Client: A glutamate in one of the target's helices sits among leucines and arginines at the binding site. The target is the archaeal DNA-binding protein APE_1087b, and my binder is a nanobody, numbered sequentially.

Target: MSYEYDDELEEIRRRKMLELQRRLEEERRREEEQARLRAQKDAILRRLLTSKARERLANLRLVRPEIAEAAENAVIQLVQTGRITPPVDDDTLVQILLELDRSTRRDFEIRIKRK

Starting nanobody: QVQLQESGGGLVQAGGSLRLSCTVSGRTGSHPAMGWFRQAAGKGREFVAAMSLLFDSTYHTDSVKGRFTISKDSAKNTMYLQMNSLKPEDTAVYYCAHGRSVGGIDEPSGYINWGQGTQVTVSS

The two are predicted to dock like this:
């Protein structure tokens, strides 16, 4: 059994273990908060979108999650500002997606995909 | 049911200006496209300019870019087409239209409601 050195090394290991546990708990809390915010947003969107529009967004999230999130935020904002009236159908969602792509990408790519 | 009424047409000399108005009555909240089309004698309807009400994006056919400007006044439920530097080739009946842009904002088949038209005549 080591003397003073062994006790100090054990204290250092204990402090490092406690810090790791704190960081893991903080990461878990952050993950739970993000999951809760996502669920809240999904509940809002379920009320704003038709089932076909929600299906399109779900499929889009699998391949282009950044565009899907932009579209989700746009739907909420457009309804809140009175620019569109819920329920938002699939055709209206497609128009939102096309216009978002135009504002962030060359219009030319959208025309190729439509035709 | 959405109803559209154009005004502001008339006779103007080449190089002159006109502002067309399209007053919208009734409401459909989910159809974002408002457009101007024109039809010269003996021809089909031609896309001129359009606006999407989603993000206020504007679109113009190449022959009118820099000369025509589409705008709106939401308080008056009115869309405008400011036409500057008018040419005899701009002579036509101008129609405002309302609908969707899914097939393209320049496609007349996407527009559900149409006004009765206003004559614009540009003399040389």
């Amino acid at each position: 059994m080591s003397y003073e050195y062994d006790d100090e090394l054990e204290e250092i290991r204990r402090r490092k273990m406690l810090e790791l546990q704190r960081r893991l708990e903080e990461e878990r809390r952050r993950e739970e908060e993000q999951a809760r915010l996502r669920a809240q947003k999904d509940a809002i969107l379920r009320r704003l979108l038709t089932s076909k529009a929600r299906e399109r967004l779900a499929n889009l999230r699998l391949v282009r999650p950044e565009i899907a999130e932009a579209a989700e935020n746009a739907v909420i904002q457009l309804v809140q500002t009175g620019r569109i009236t819920p329920p938002v159908d699939d055709d209206t969602l497609v128009q939102i997606l096309l216009e978002l792509d135009r504002s962030t990408r060359r219009d030319f790519e959208i025309r190729i995909k439509r035709k | 049911q959405v109803q559209l009424q154009e005004s502001g047409g008339g006779l103007v000399q080449a190089g002159g200006s006109l502002r067309l108005s399209c007053t919208v009555s009734g409401r459909t909240g989910s159809h974002p496209a408002m457009g101007w089309f024109r039809q010269a004698a003996g021809k089909g309807r031609e896309f001129v300019a359009a606006m999407s009400l989603l993000f206020d994006s504007t679109y113009h056919t190449d022959s009118v870019k820099g000369r025509f400007t589409i705008s709106k006044d939401s308080a008056k439920n009115t869309m405008y087409l400011q036409m500057n530097s008018l040419k005899p080739e701009d002579t036509a009946v101008y129609y405002c239209a309302h609908g969707r842009s899914v097939g393209g904002i320049d496609e007349p088949s996407g527009y559900i409601n149409w006004g009765q038209g206003t004559q614009v005549t540009v003399s040389s």

Consultant: That is the target's E99, which the nanobody meets with CDR2. All structures and binding effects here come from computational prediction, not experiment. We compare each variant with the parent sequence, the best so far.

Client: The nanobody's L54, in CDR2, rests against the target's Q95, I96 and E99. Would dropping L54V from the panel mean missing a better binder?

Consultant: No, predicted binding declines, with no reliable pose. Valine is shorter and branches nearer the backbone, so it may fit poorly.

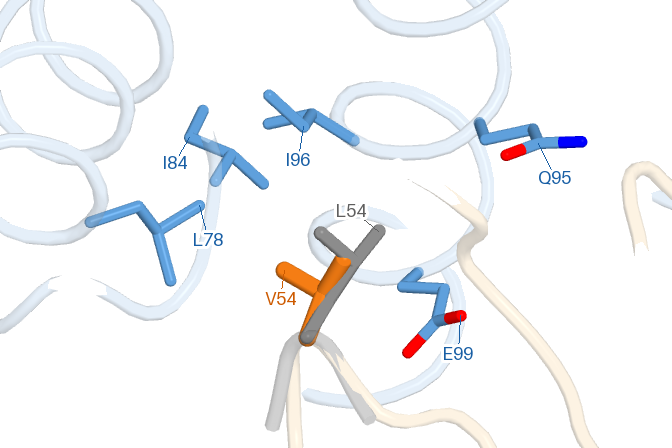
L54V on the parent's pose near L78, I84, Q95, I96 and E99, with the old side chain gray, the new orange and target residues blue. Here and below, any dashes link polar atoms that lie close in one sampled model; only those that persist from model to model count as bonds in the text.

Client: D56, in CDR2, forms a salt bridge with the target's R83. Does D56E enhance binding?

Consultant: No, it reduces predicted binding and leaves the pose uncertain. The charge is preserved, so the extra length probably misplaces the carboxylate.

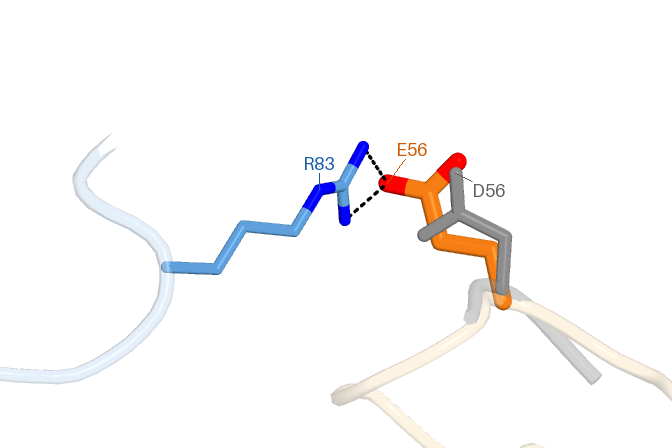
D56E beside the target's R83.

Client: L53, also in CDR2, makes a backbone hydrogen bond to the target's R83. How would you classify L53I?

Consultant: Decreased predicted binding, without a dependable pose. Branching beside the backbone might disturb that bond.

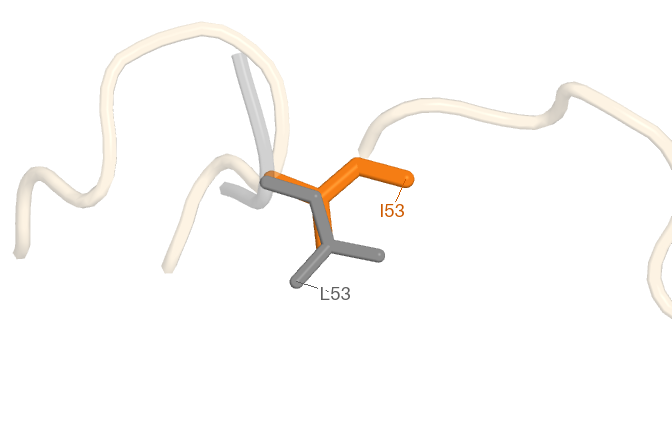
L53I, with no target residue close enough to draw.

Client: In CDR1, P32 touches the target's Q95. In CDR2, S52 hydrogen-bonds to E99, and F55 lies against L78, E99 and L100. CDR3's D106 has no lasting contact. Would I lose anything by dropping P32F/S52A/F55L/D106E?

Consultant: Yes, keep it; predicted binding is far better, making this the parent sequence. The pose shifts. F32 touches the target's T92 and Q95, A52 rests on E99, and E106 pairs with R102. L55 retains the old packing, and it, D56 and S57 gain backbone hydrogen bonds to E99. CDR2 seems better seated, though no single mutation can take the credit.

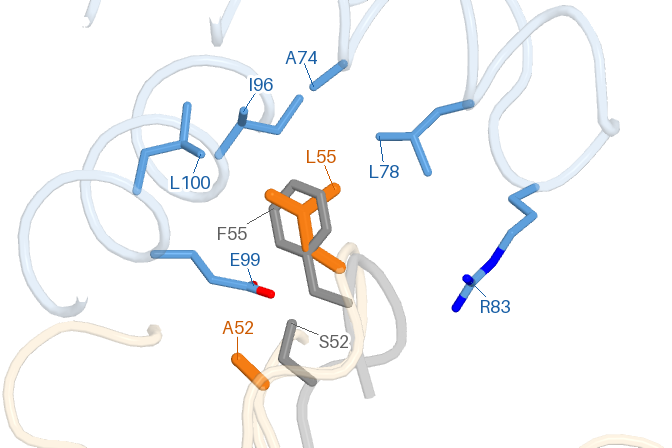
F55L and S52A with the target's A74, L78, R83, I96, E99 and L100.

Client: CDR3's R100 now only grazes the target's Q95. Does R100L improve binding?

Consultant: No, modelled binding falls sharply, and no credible pose emerges. So faint a contact doesn't explain that loss.

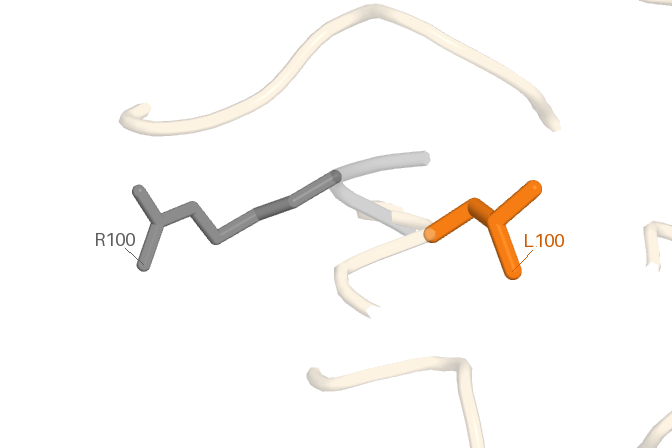
R100L on the parent's pose, with no target residue close enough to draw.

Client: L55 nestles against the target's L78, E99 and L100, its backbone bonded to E99. Classify L55A.

Consultant: Greatly decreased predicted binding, with no settled pose. Alanine presumably leaves the hydrophobic patch uncovered.

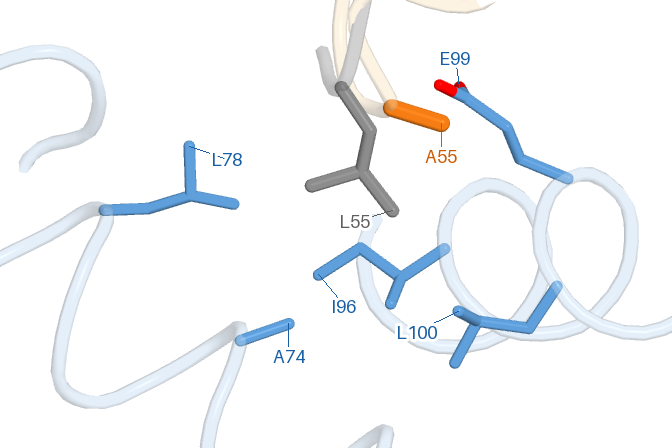
L55A on the parent's pose near A74, L78, I96, E99 and L100.

Client: L54's backbone now bonds to the target's R83, while D56 engages R83 and E99. CDR3's R100 and I105 brush Q95 and R102, respectively. Would skipping L54N/D56L/R100G/I105V cost me a better binder?

Consultant: No, expected binding is far worse and the pose unresolved. Losing D56's salt bridge is a plausible cause, but the mutations can't be separated.

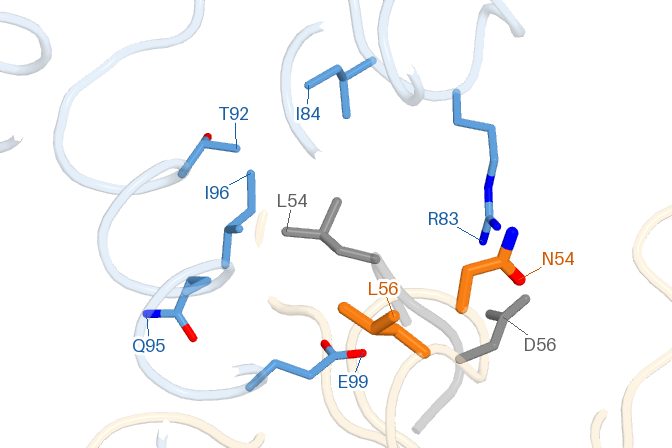
L54N and D56L on the parent's pose near R83, I84, T92, Q95, I96 and E99.

Client: S101, in CDR3, hydrogen-bonds to the target's Q95. Does S101A strengthen binding?

Consultant: No, predicted binding drops steeply, without a trustworthy pose. Alanine lacks the hydroxyl, suggesting that this bond helps anchor CDR3.

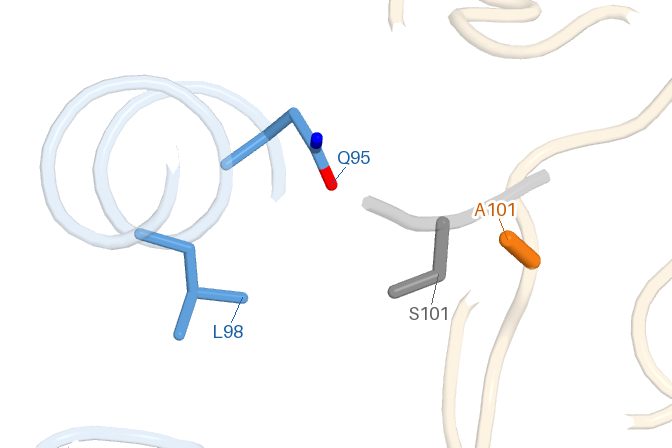
S101A with the target's Q95 and L98.

Client: Within CDR2, the L53 and L54 backbones bond to the target's R83, S57 bonds to E99, and Y59 leans on R102. Where does L53V/L54A/S57D/Y59D fall?

Consultant: Predicted binding is much decreased, with no convincing pose. D57 could repel E99, and the smaller side chains could sacrifice packing, but neither effect is isolated.

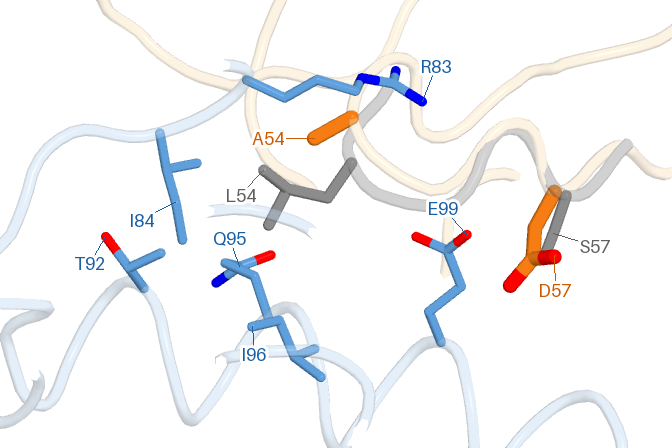
L54A and S57D on the parent's pose near R83, I84, T92, Q95, I96 and E99.

Client: L54 has that backbone bond to the target's R83. If I drop L54M, do I miss an improvement?

Consultant: No, predicted binding is about the same, so leucine stays. M54 trades the bond for packing against the target's T92 and I96, and the nanobody's E106 gains a salt bridge to the target's R106. Long, flexible methionine seems an adequate substitute.

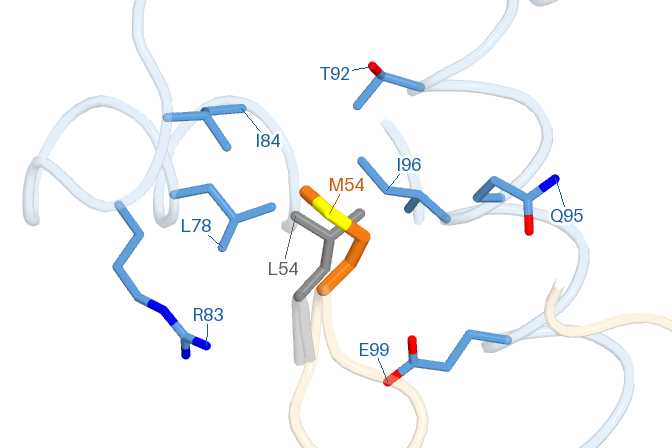
L54M with the target's L78, R83, I84, T92, Q95, I96 and E99.

Client: L53 still bonds to the target's R83 through its backbone. Does L53K enhance binding?

Consultant: Yes, predicted binding improves, and this becomes the parent sequence. K53 makes the same bond, so its contacts don't explain the gain. Lysine may simply suit a side chain position facing solvent.

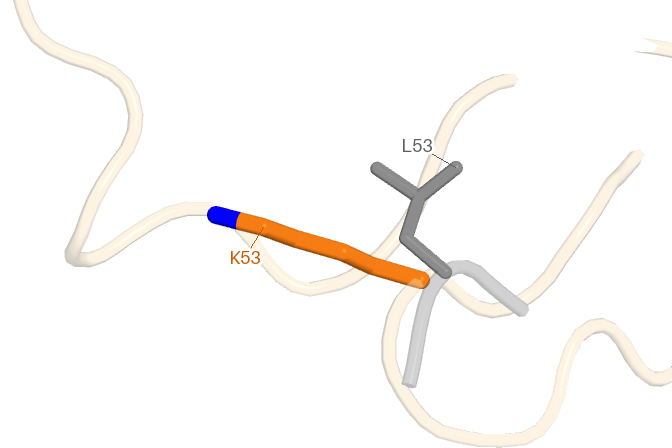
L53K, with no target residue close enough to draw.

Client: F32 touches the target's T92 and Q95, and K53 bonds to R83. L54 now rests on I96, L55 covers L78, E99 and L100, and both backbones bond to E99. Classify F32Y/K53L/L54I/L55F.

Consultant: Strongly decreased modelled binding. Y32 hydrogen-bonds to T92, I54 reaches L78 and Q95, and F55 adds A74 and I96. However, position 53 loses its bond to R83, and positions 54 and 56 lose theirs to E99, although I54 gains one to R83. Extra packing apparently can't offset a disturbed backbone network, whichever mutation is responsible.

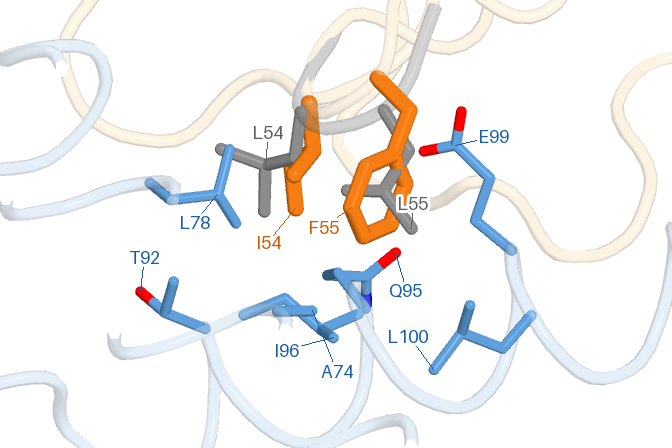
L55F and L54I with the target's A74, L78, T92, Q95, I96, E99 and L100.

Client: CDR3's E106 forms a salt bridge with the target's R102. Would omitting E106L mean missing a better binder?

Consultant: Yes, it is predicted to bind better and becomes the parent sequence. L106 and Y59 settle against the target's T104, T58's backbone bonds to R102, and S101 gains a bond to E109. Exposed salt bridges often contribute little, and leucine may let this target loop sit closer.

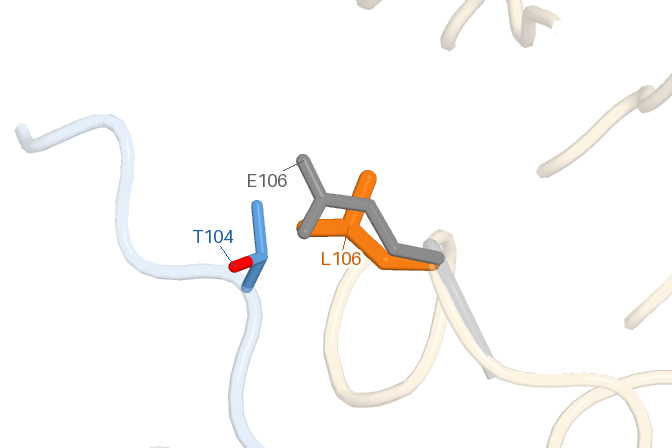
E106L beside the target's T104, with the old binder laid onto the new pose.

Client: G29, in CDR1, has no persistent target contact. Does G29S help binding?

Consultant: No, predicted binding is essentially unaltered, so glycine stays. Serine finds no stable contact either, which probably explains it.

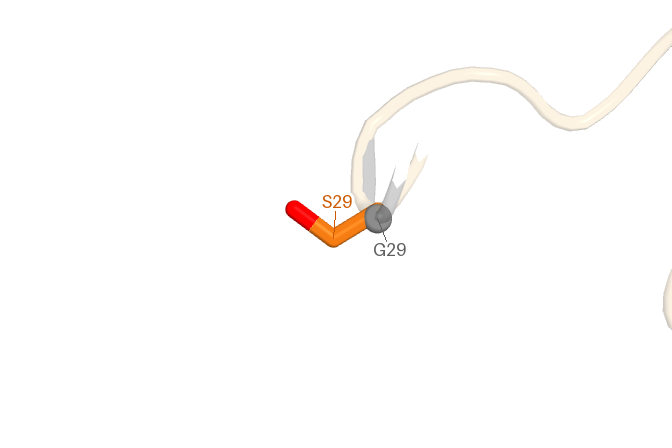
G29S, with no target residue close enough to draw.

Client: L54 rests on the target's I96, its backbone bonded to E99. How does L54V classify in this parent sequence?

Consultant: Predicted binding is sharply decreased, again without a reliable pose. Since methionine is tolerated, this position likely needs more reach than valine offers.

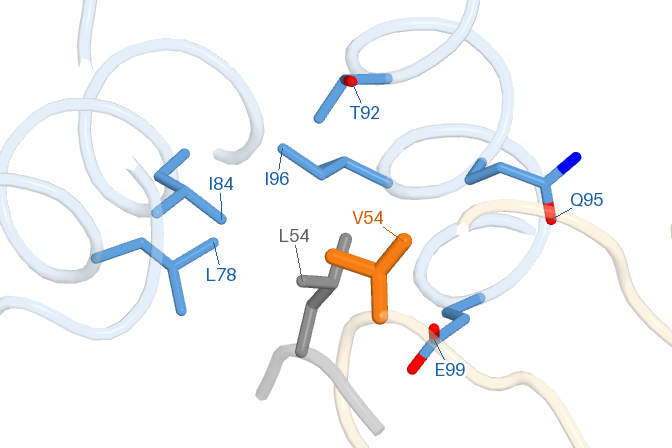
L54V with the target's L78, I84, T92, Q95, I96 and E99.

Client: D56 pairs with the target's R83 and bonds to E99 through its backbone. Would dropping D56V forfeit a better binder?

Consultant: No, expected binding is far worse, and the pose is indeterminate. Valine cannot form the salt bridge. Taken with D56E, this suggests that both charge and length matter.

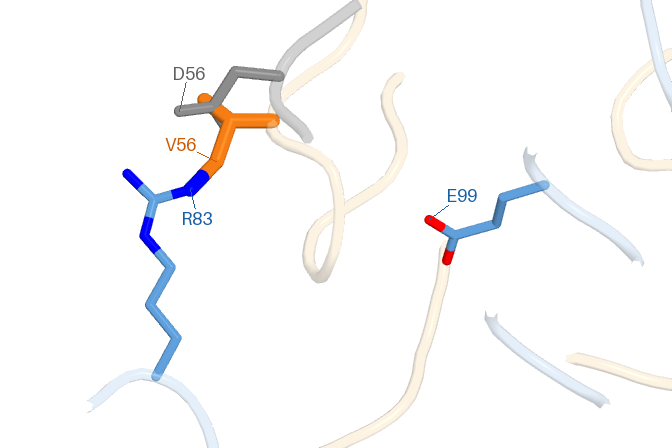
D56V with the target's R83 and E99.

Client: Which design comes out best?

Consultant: The one carrying P32F/S52A/L53K/F55L/D106L. It is predicted to bind far better than the start, with a confidently modelled interface.

Final nanobody: QVQLQESGGGLVQAGGSLRLSCTVSGRTGSHFAMGWFRQAAGKGREFVAAMAKLLDSTYHTDSVKGRFTISKDSAKNTMYLQMNSLKPEDTAVYYCAHGRSVGGILEPSGYINWGQGTQVTVSS

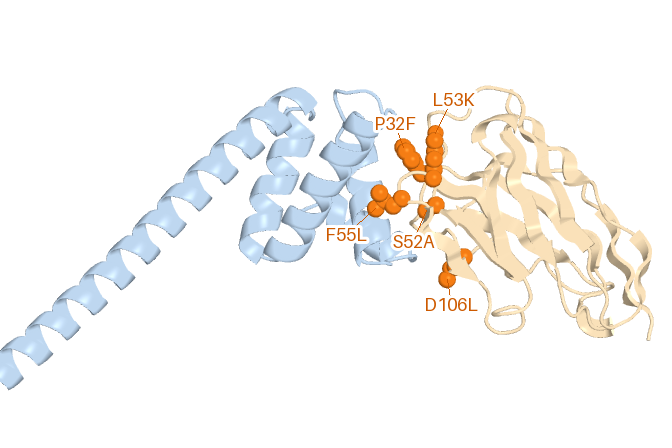
The final complex, with the target pale blue, the nanobody pale orange and side chains differing from the start as orange spheres.

Client: What does this target want from a binder?

Consultant: The predictions favor a CDR2 whose backbone, from 54 to 57, hydrogen-bonds to the target's E99, helped by S57's hydroxyl. They favor leucine or methionine at nanobody position 54 against I96, leucine at 55 against L78 and L100, aspartate at 56 for R83, and lysine at 53. In CDR3, they favor serine at 101 for the target's Q95 and E109, and leucine at 106 against T104. They argue against valine at 54, alanine at 55 or 101, glutamate or valine at 56, isoleucine at 53, and leucine in place of R100, despite how little that arginine touches.